The target is an HxlR-like helix-turn-helix family protein.

Target sequence: MAVGKKDTAPHVGKGHKMAEKKEKGVSCPVETTLAVMAGRWKILIIHQLVDGPKRFNQLQRELGAITHRTLTQQLREMEEDGLVIRTDYSEIPPRVDYTLSPRGMTLKPILIAMEEWAYQHGGYVKK

Starting binder sequence: SNGKLLTKKQLAEFNYYMTKALTEYERLEKEGGKVALKKRKAINRRALDQVAFIFKNYPGDRKAIKLAALFGFIFAMAKAEDDAEDAADDDN

Structure prediction before any mutation:
């Protein structure tokens, strides 16, 4: 039996306290999908990280008009949510890479499906 | 596929336009109120028009279509939220 009993799903008001907005990391793929869909910049960041590591300034440049403050906050939240891994190489000059975690990478098939759907229906719309 | 392709510069300009729209949209979302809602709806309309333009004129450009699809999803969901808010305010 691989099912650990977690008490975080109770409707009793434990799982959604304001100070504990996420008791643990994402517990199922649907919750991960919802978190990405609710975080508009987060889906764009995942899109940028699917093919490998990026540095902060590279991400900011590729994301376009995102502010430094917004990108910092988004990456912090994604790291806290277990979607992104920040690796500090402790070098001079400083080198820090961001990558998708294994859990973050589970969203890649969803992005591919969105692309395939749009490609099919984009052509349909344009006929 | 042989359709038109955006140059690297054009693709970057599209991305910048859309992310600038998203940054302003979120600023207005925090501001709140009827004036901000009206401005958010205008941003959504323009953003979705740009997405439609990419689909119509660059259907063979896989990079452009992928990016436009992501923005289309983002702004379509935002539009649905704004429309629901607007309907609640205007009824009765």
């Amino acid at each position: 039996m691989a099912v650990g009993k977690k008490d975080t799903a109770p409707h009793v008001g434990k799982g959604h306290k304001m100070a504990e907005k996420k008791e643990k990391g994402v517990s199922c793929p649907v919750e991960t999908t919802l978190a990405v869909m609710a975080g508009r910049w987060k889906i764009l960041i995942i899109h940028q990280l699917v093919d490998g590591p990026k540095r902060f300034n590279q991400l900011q440049r590729e994301l376009g008009a995102i502010t430094h403050r917004t990108l910092t906050q988004q990456l912090r939240e994604m790291e806290e949510d277990g979607l992104v891994i920040r690796t500090d190489y402790s070098e001079i000059p400083p080198r820090v890479d961001y990558t998708l975690s294994p859990r973050g990478m589970t969203l890649k098939p969803i992005l591919i499906a969105m692309e395939e759907w749009a490609y099919q229906h984009g052509g349909y719309v344009k006929k | 596929s042989n359709g038109k392709l955006l140059t690297k510069k054009q693709l970057a300009e599209f991305n910048y336009y859309m992310t600038k729209a998203l940054t302003e949209y979120e600023r207005l979302e925090k501001e709140g109120g009827k004036v901000a809602l009206k401005k958010r709806k205008a941003i959504n309309r323009r953003a979705l028009d740009q997405v439609a333009f990419i689909f119509k004129n660059y259907p063979g450009d896989r990079k452009a279509i992928k990016l436009a699809a992501l923005f289309g999803f983002i702004f379509a969901m935002a539009k649905a939220e704004d429309d629901a808010e607007d309907a609640a305010d205007d009824d009765n």

Every structure and every change in binding described here is computed, not measured.

The first variant applies L22→F/K66→Y/I74→V to the starting binder, the initial reference. L22 lies against the target's R40 and W41, K66 meets its H47 and pairs with E115, and I74 rests on its R40, I43 and L44. After these swaps, the binder is predicted to lose affinity. It cannot be placed reliably on the target; the forfeited salt bridge or reshaped nonpolar contacts could be responsible.

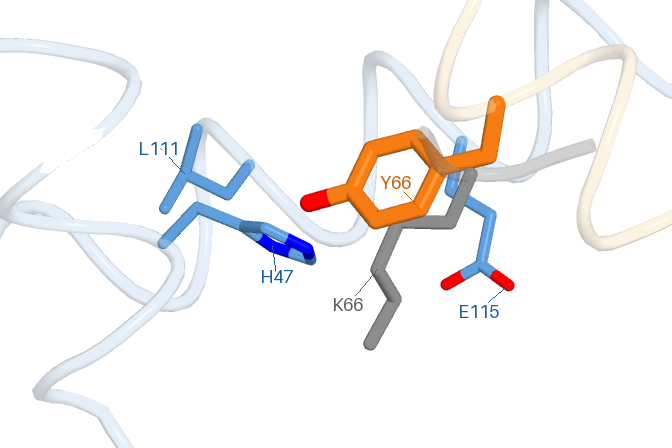
K66→Y, with the old side chain in gray, the new in orange, and target H47, L111 and E115 in blue. Throughout, dashed lines are the polar contacts of just the one model drawn; the description keeps to bonds found in a majority of the models.

In T19→H/I65→F/F73→Y, the replaced threonine nestles against target W41, L63 and A65, hydrogen bonding to the backbone there. I65 contacts target Y119, and F73 target M37 and M114. Judged against the reference, the swaps confer greatly diminished predicted binding. No dependable arrangement emerges. Histidine may be too bulky for the threonine's niche, though its effect is not isolated.

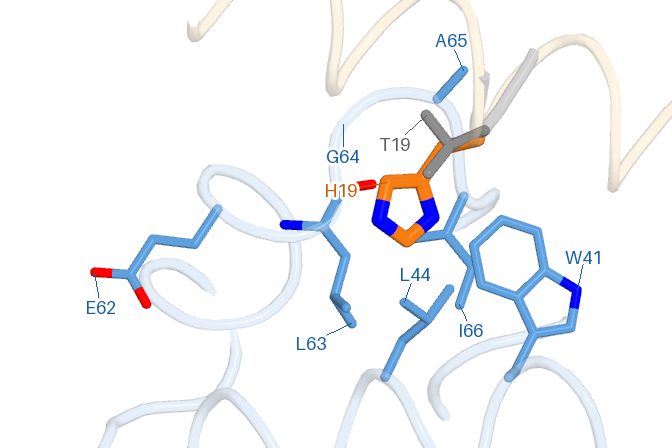
T19→H, overlaid on the reference pose, beside target W41, L63 and A65.

T23→V/Q50→R/F55→M replaces a threonine hydrogen bonded to the backbone of target A65, a glutamine with no lasting contact, and a phenylalanine lying on target A118 and G122. The modeled complex suggests tighter binding, and this variant becomes the reference. V23 now sits against target W41 and A65, M55 keeps the G122 contact, and R50 stays unengaged. Nonpolar cover for the tryptophan plausibly outweighs the contacts lost, including T19's bond to target L63, but no swap can be credited alone.

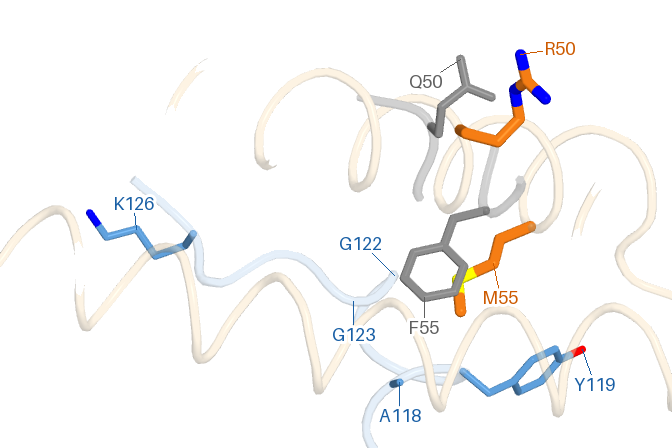
F55→M and Q50→R, with target A118, G122 and K126.

N15→E/A52→W/F73→I alters an asparagine bonded to the backbone of target E62, an alanine against target Y124, and the ring on target M114. The variant is expected to lose much of its affinity, and its placement is uncertain. Glutamate cannot donate a hydrogen bond as the amide can, and tryptophan may overfill the alanine's space.

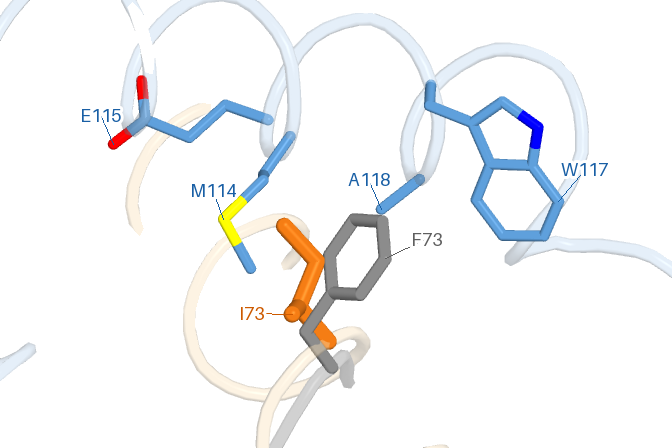
F73→I near target M114, W117 and A118.

T19→L/I65→L/F73→L puts leucine in place of residues touching the target's W41 and A65 region, Y119 and M114, respectively. The prediction is a severe impairment, with no trustworthy binding geometry. Leucine lacks the hydroxyl that ties T19 to the target backbone, which suggests that hydrophobicity alone is not enough there.

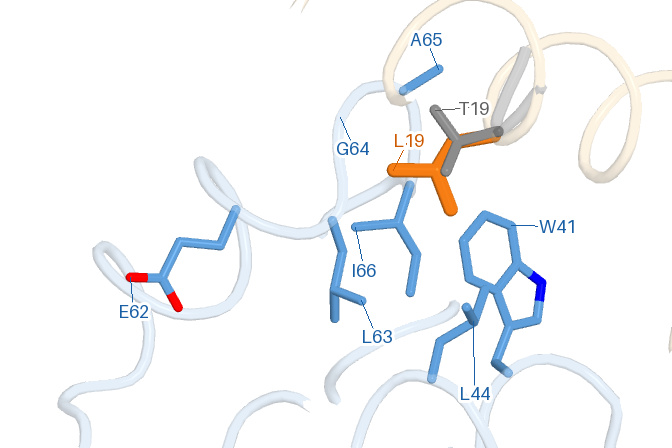
T19→L, superimposed on the reference pose, with target W41, L63 and A65.

In E26→Q/I74→V/A78→D, the original glutamate pairs with target R40 and hydrogen bonds to W41. I74 contacts target R40 and L44, and A78 grazes the same arginine. The predicted interaction suffers heavily. Q26 keeps the hydrogen bond but not the salt bridge, V74 no longer reaches L44, and binder Y25 leaves R40. D78 forms a new bridge to R40, apparently a poor substitute for the original arrangement.

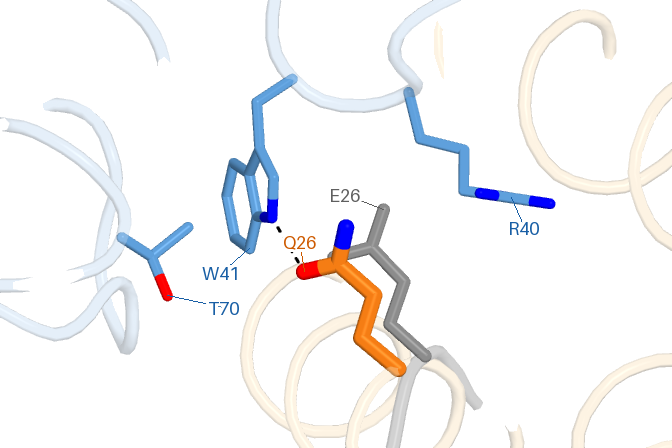
E26→Q beside target R40 and W41.

V23→A/E29→K/M77→A trims the valine on target W41 and A65, reverses a charge paired with target R40, and shortens a methionine with no steady partner. After these swaps, the binder shows a computed loss in affinity. A23 only brushes its neighbors, K29 brings positive charge close to R40, and binder E26 loses its bond to W41. Thinner packing and repulsion may both contribute.

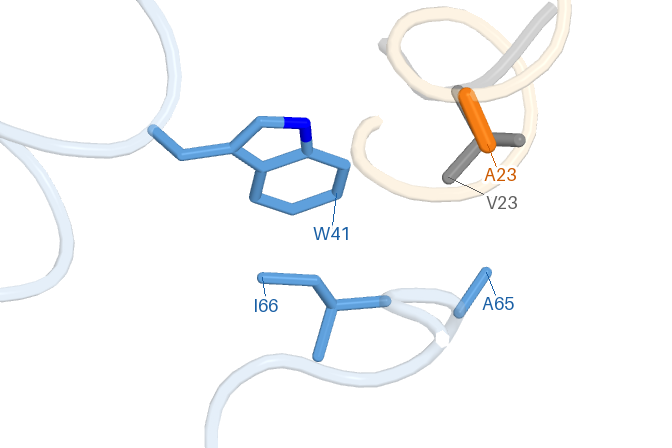
V23→A with target W41, A65 and I66.

L70→P/I74→M/E81→R changes the binder's third helix, where L70 touches target H47, I74 touches target R40 and L44, and E81 pairs with that arginine. Relative to the reference, the swaps confer much weaker modeled binding. The new contacts cannot be assigned, but proline, which interrupts helical hydrogen bonding, is a natural suspect.

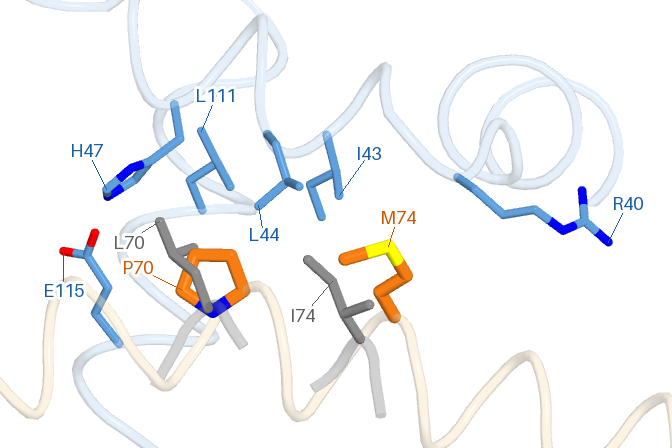
L70→P and I74→M facing target R40, L44 and H47.

N15→G/K20→R/L22→R involves the first helix: N15 bonds to the backbone of target E62, K20 skims target A65, and L22 covers target R40 and W41. Modeling suggests that binding loosens sharply, leaving no well-defined complex. Glycine may destabilize the helix, while R22 would trade a nonpolar contact for positive charge beside the target's arginine.

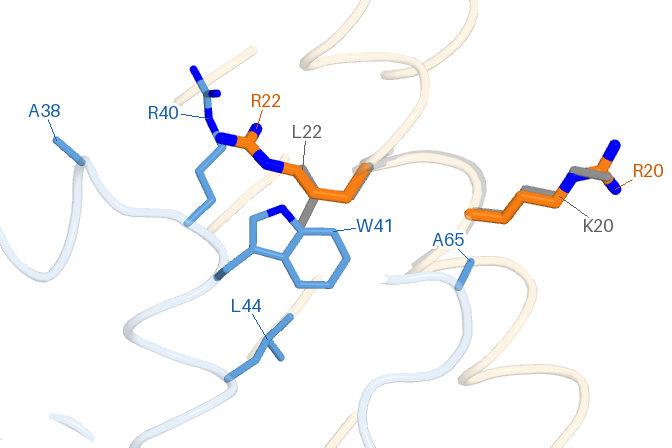
L22→R and K20→R, overlaid on the reference pose, near target R40, W41 and A65.

F73→Y/A76→Q/E81→K adds a hydroxyl to the ring on target M114, enlarges an alanine without a steady contact, and reverses a charge paired with target R40. The variant is predicted to gain affinity and becomes the reference. Y73 reaches target I43 as well as M114, Q76 remains unengaged, and K81 sits near the like-charged R40. The broader aromatic contact may explain the gain, and the salt bridge at 81 appears dispensable. The earlier setback involving F73→Y therefore probably came from its companion swaps.

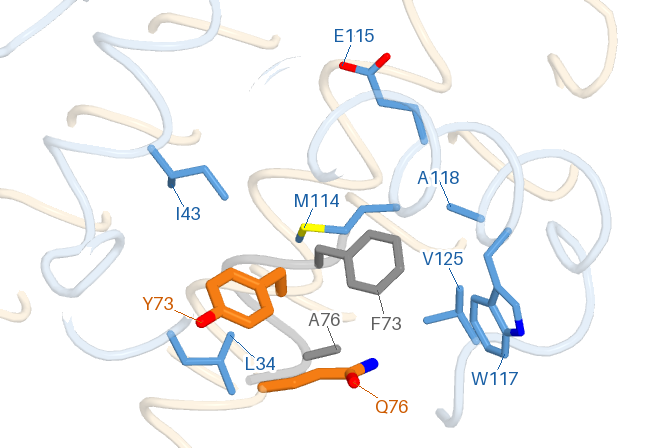
F73→Y and A76→Q with target I43, M114 and W117.

In P59→G/G60→F/K66→D, the loop residues being replaced lightly touch target Y119, while K66 lies along target H47 and E115. The computed verdict is a major impairment, and the binder finds no reliable position. Aspartate would face the acidic E115, and the swaps at proline and glycine may also reshape the loop.

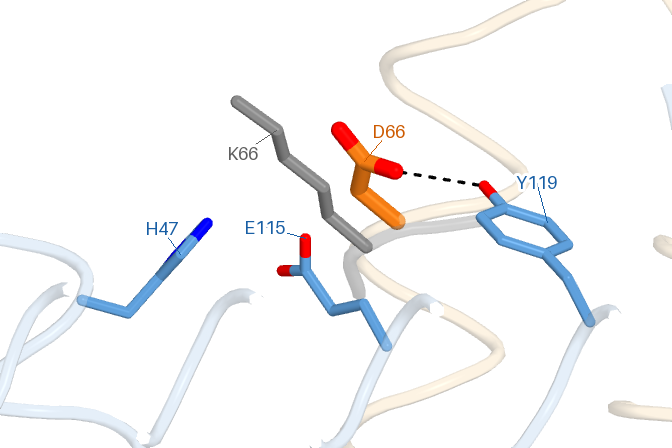
K66→D beside target H47, E115 and Y119.

T19→L/V51→F/P59→F changes the threonine bonded to target A65, a valine with no stable target contact, and the proline near target Y119. The modeled interaction suffers greatly, with no credible docking. This echoes the earlier T19→L result and is consistent with a need for the small hydroxyl-bearing residue, although the added rings could also disturb the binder's fold.

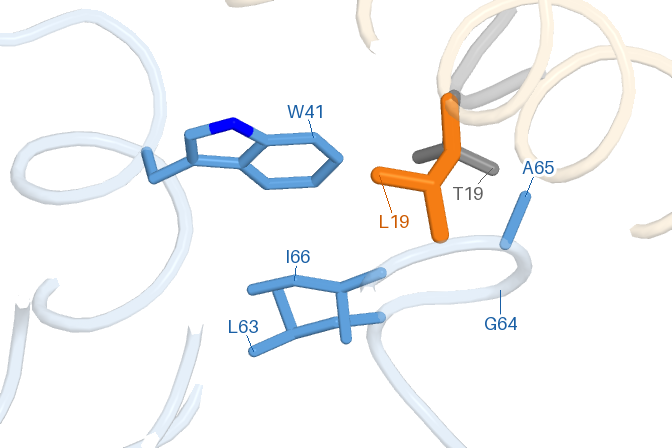
T19→L, set on the reference pose, among target W41, L63, G64 and A65.

E29→D/M55→P/A69→I shortens a partner of target R40, replaces the methionine on target G122, and enlarges an alanine just touching target M114, E115 and A118. After these swaps, predicted affinity falls steeply. D29 keeps its salt bridge, P55 meets target Y124, and I69 presses on E115 and A118, but binder R62 loses its bridge to target E116. Proline in the second helix or bulk at 69 may shift this side of the interface.

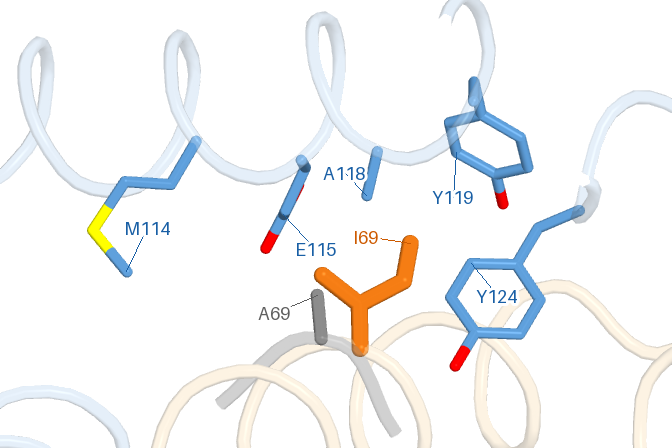
A69→I against target M114, E115 and A118.

In R62→I/K66→H/F71→K, the original arginine pairs with target E116 and leans on Y119, K66 contacts target H47 and E115, and F71 meets target L44. Against the reference, the swaps confer far poorer predicted binding. The geometry is unresolved, but removing a salt bridge and placing a charge against leucine are both plausible costs.

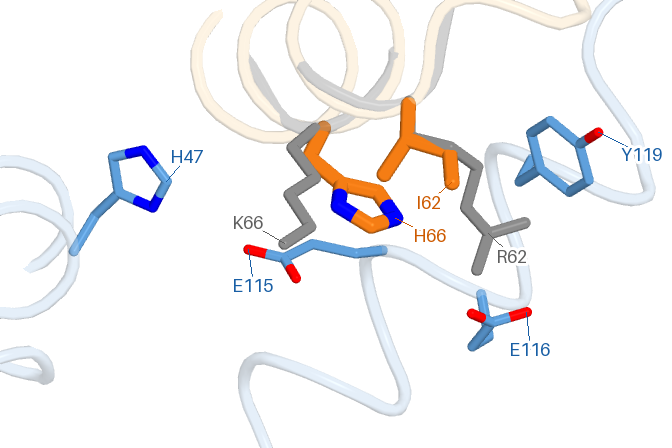
K66→H and R62→I, overlaid on the reference pose, with target H47, E115, E116 and Y119.

K66→I/I74→L/A78→E replaces the lysine along target H47 and E115, the isoleucine on target R40 and L44, and the alanine at that arginine's edge. The modeled complex suggests much looser binding. Yet I66 keeps the same neighbors, L74 adds target I43, and E78 bridges to R40, so the contacts do not readily explain the result. One possible clue is that binder Y25 leaves R40, as it did with aspartate at 78.

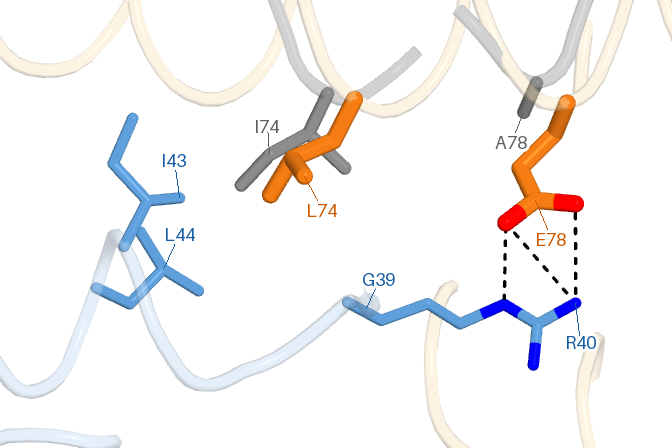
I74→L and A78→E near target R40, I43 and L44.

In V51→L/K56→E/I74→K, only the isoleucine has steady partners, target R40 and L44. The variant is expected to lose affinity by a wide margin, and no convincing complex forms in the model. Lysine at 74 probably suits neither the positive arginine nor the nonpolar leucine.

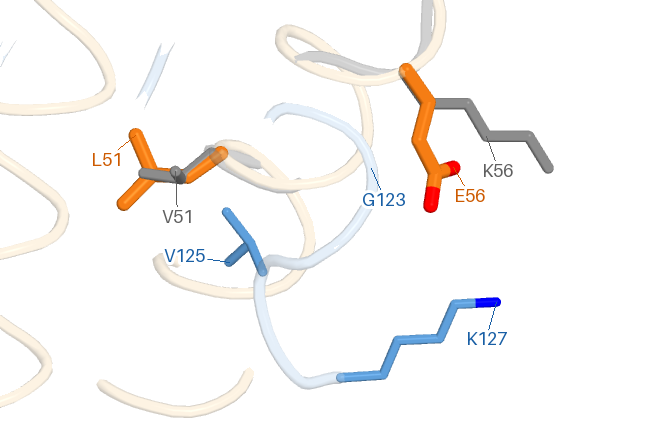
K56→E and V51→L, superimposed on the reference pose, with target G123, V125 and K127.

T19→S/V23→M/E26→V changes residues surrounding target W41; T19 and V23 also touch target A65, and E26 pairs with target R40. The forecast is a strong impairment, with the binder's position left uncertain. Valine can make neither of E26's polar interactions, and serine keeps the hydroxyl at 19 but lacks a methyl group that may matter for fit.

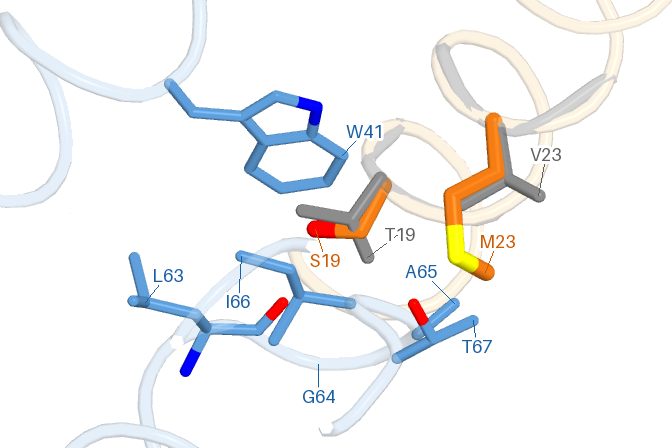
T19→S and V23→M, laid over the reference pose, beside target W41, L63 and A65.

T19→V/L22→Y/A69→I replaces the threonine bonded to target A65, the leucine over target R40 and W41, and the alanine close to target M114, E115 and A118. The computed interaction suffers badly, and its contacts cannot be read reliably. Valine mimics threonine's shape without its hydrogen bond, while the larger residues at 22 and 69 may crowd the interface.

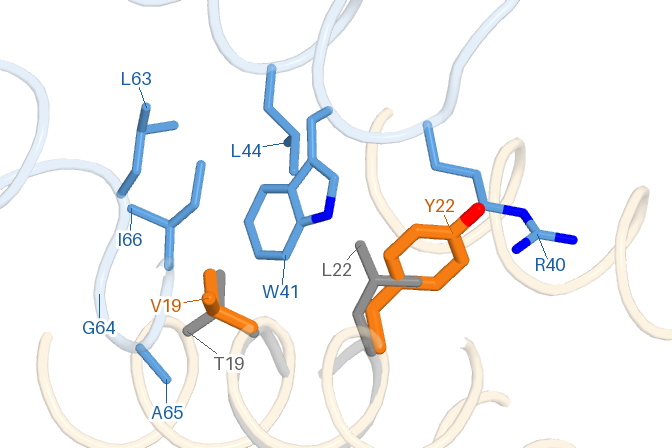
T19→V and L22→Y, overlaid on the reference pose, with target R40, W41 and A65.

The best design overall carries T23→V/Q50→R/F55→M together with F73→Y/A76→Q/E81→K, and is predicted to bind far better than the start, with a confidently modeled interface.

Final binder sequence: SNGKLLTKKQLAEFNYYMTKALVEYERLEKEGGKVALKKRKAINRRALDRVAFIMKNYPGDRKAIKLAALFGYIFQMAKAKDDAEDAADDDN

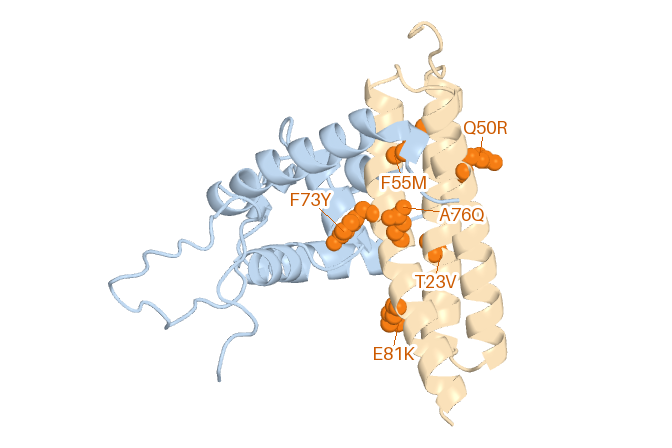
The final complex, with the target in pale blue, the binder in pale orange, and side chains that differ from the start as orange spheres.

The predictions favor a binder that surrounds the target's R40 and W41 with closely fitted side chains: leucine at 22, valine at 23, tyrosine at 25 and glutamates at 26 and 29. Beside them, binder N15 and T19 hydrogen bond to the target backbone at E62 and A65, and binder Y16 covers the adjoining loop. Every variant replacing T19 fares much worse in the models.

On the third helix, the predictions favor nonpolar L70, F71 and I74 around target L44, tyrosine at 73 across target I43 and M114, lysine at 66 along target H47 and E115, and R62 and I65 at target Y119, with the arginine also pairing with target E116. They disfavor variants with proline inside helices, charge at the nonpolar positions 22, 71 and 74, added bulk at 19, 22 or 69, or an acid at 78, despite its new salt bridge. Because the swaps always come in groups, each preference at a single position remains an inference.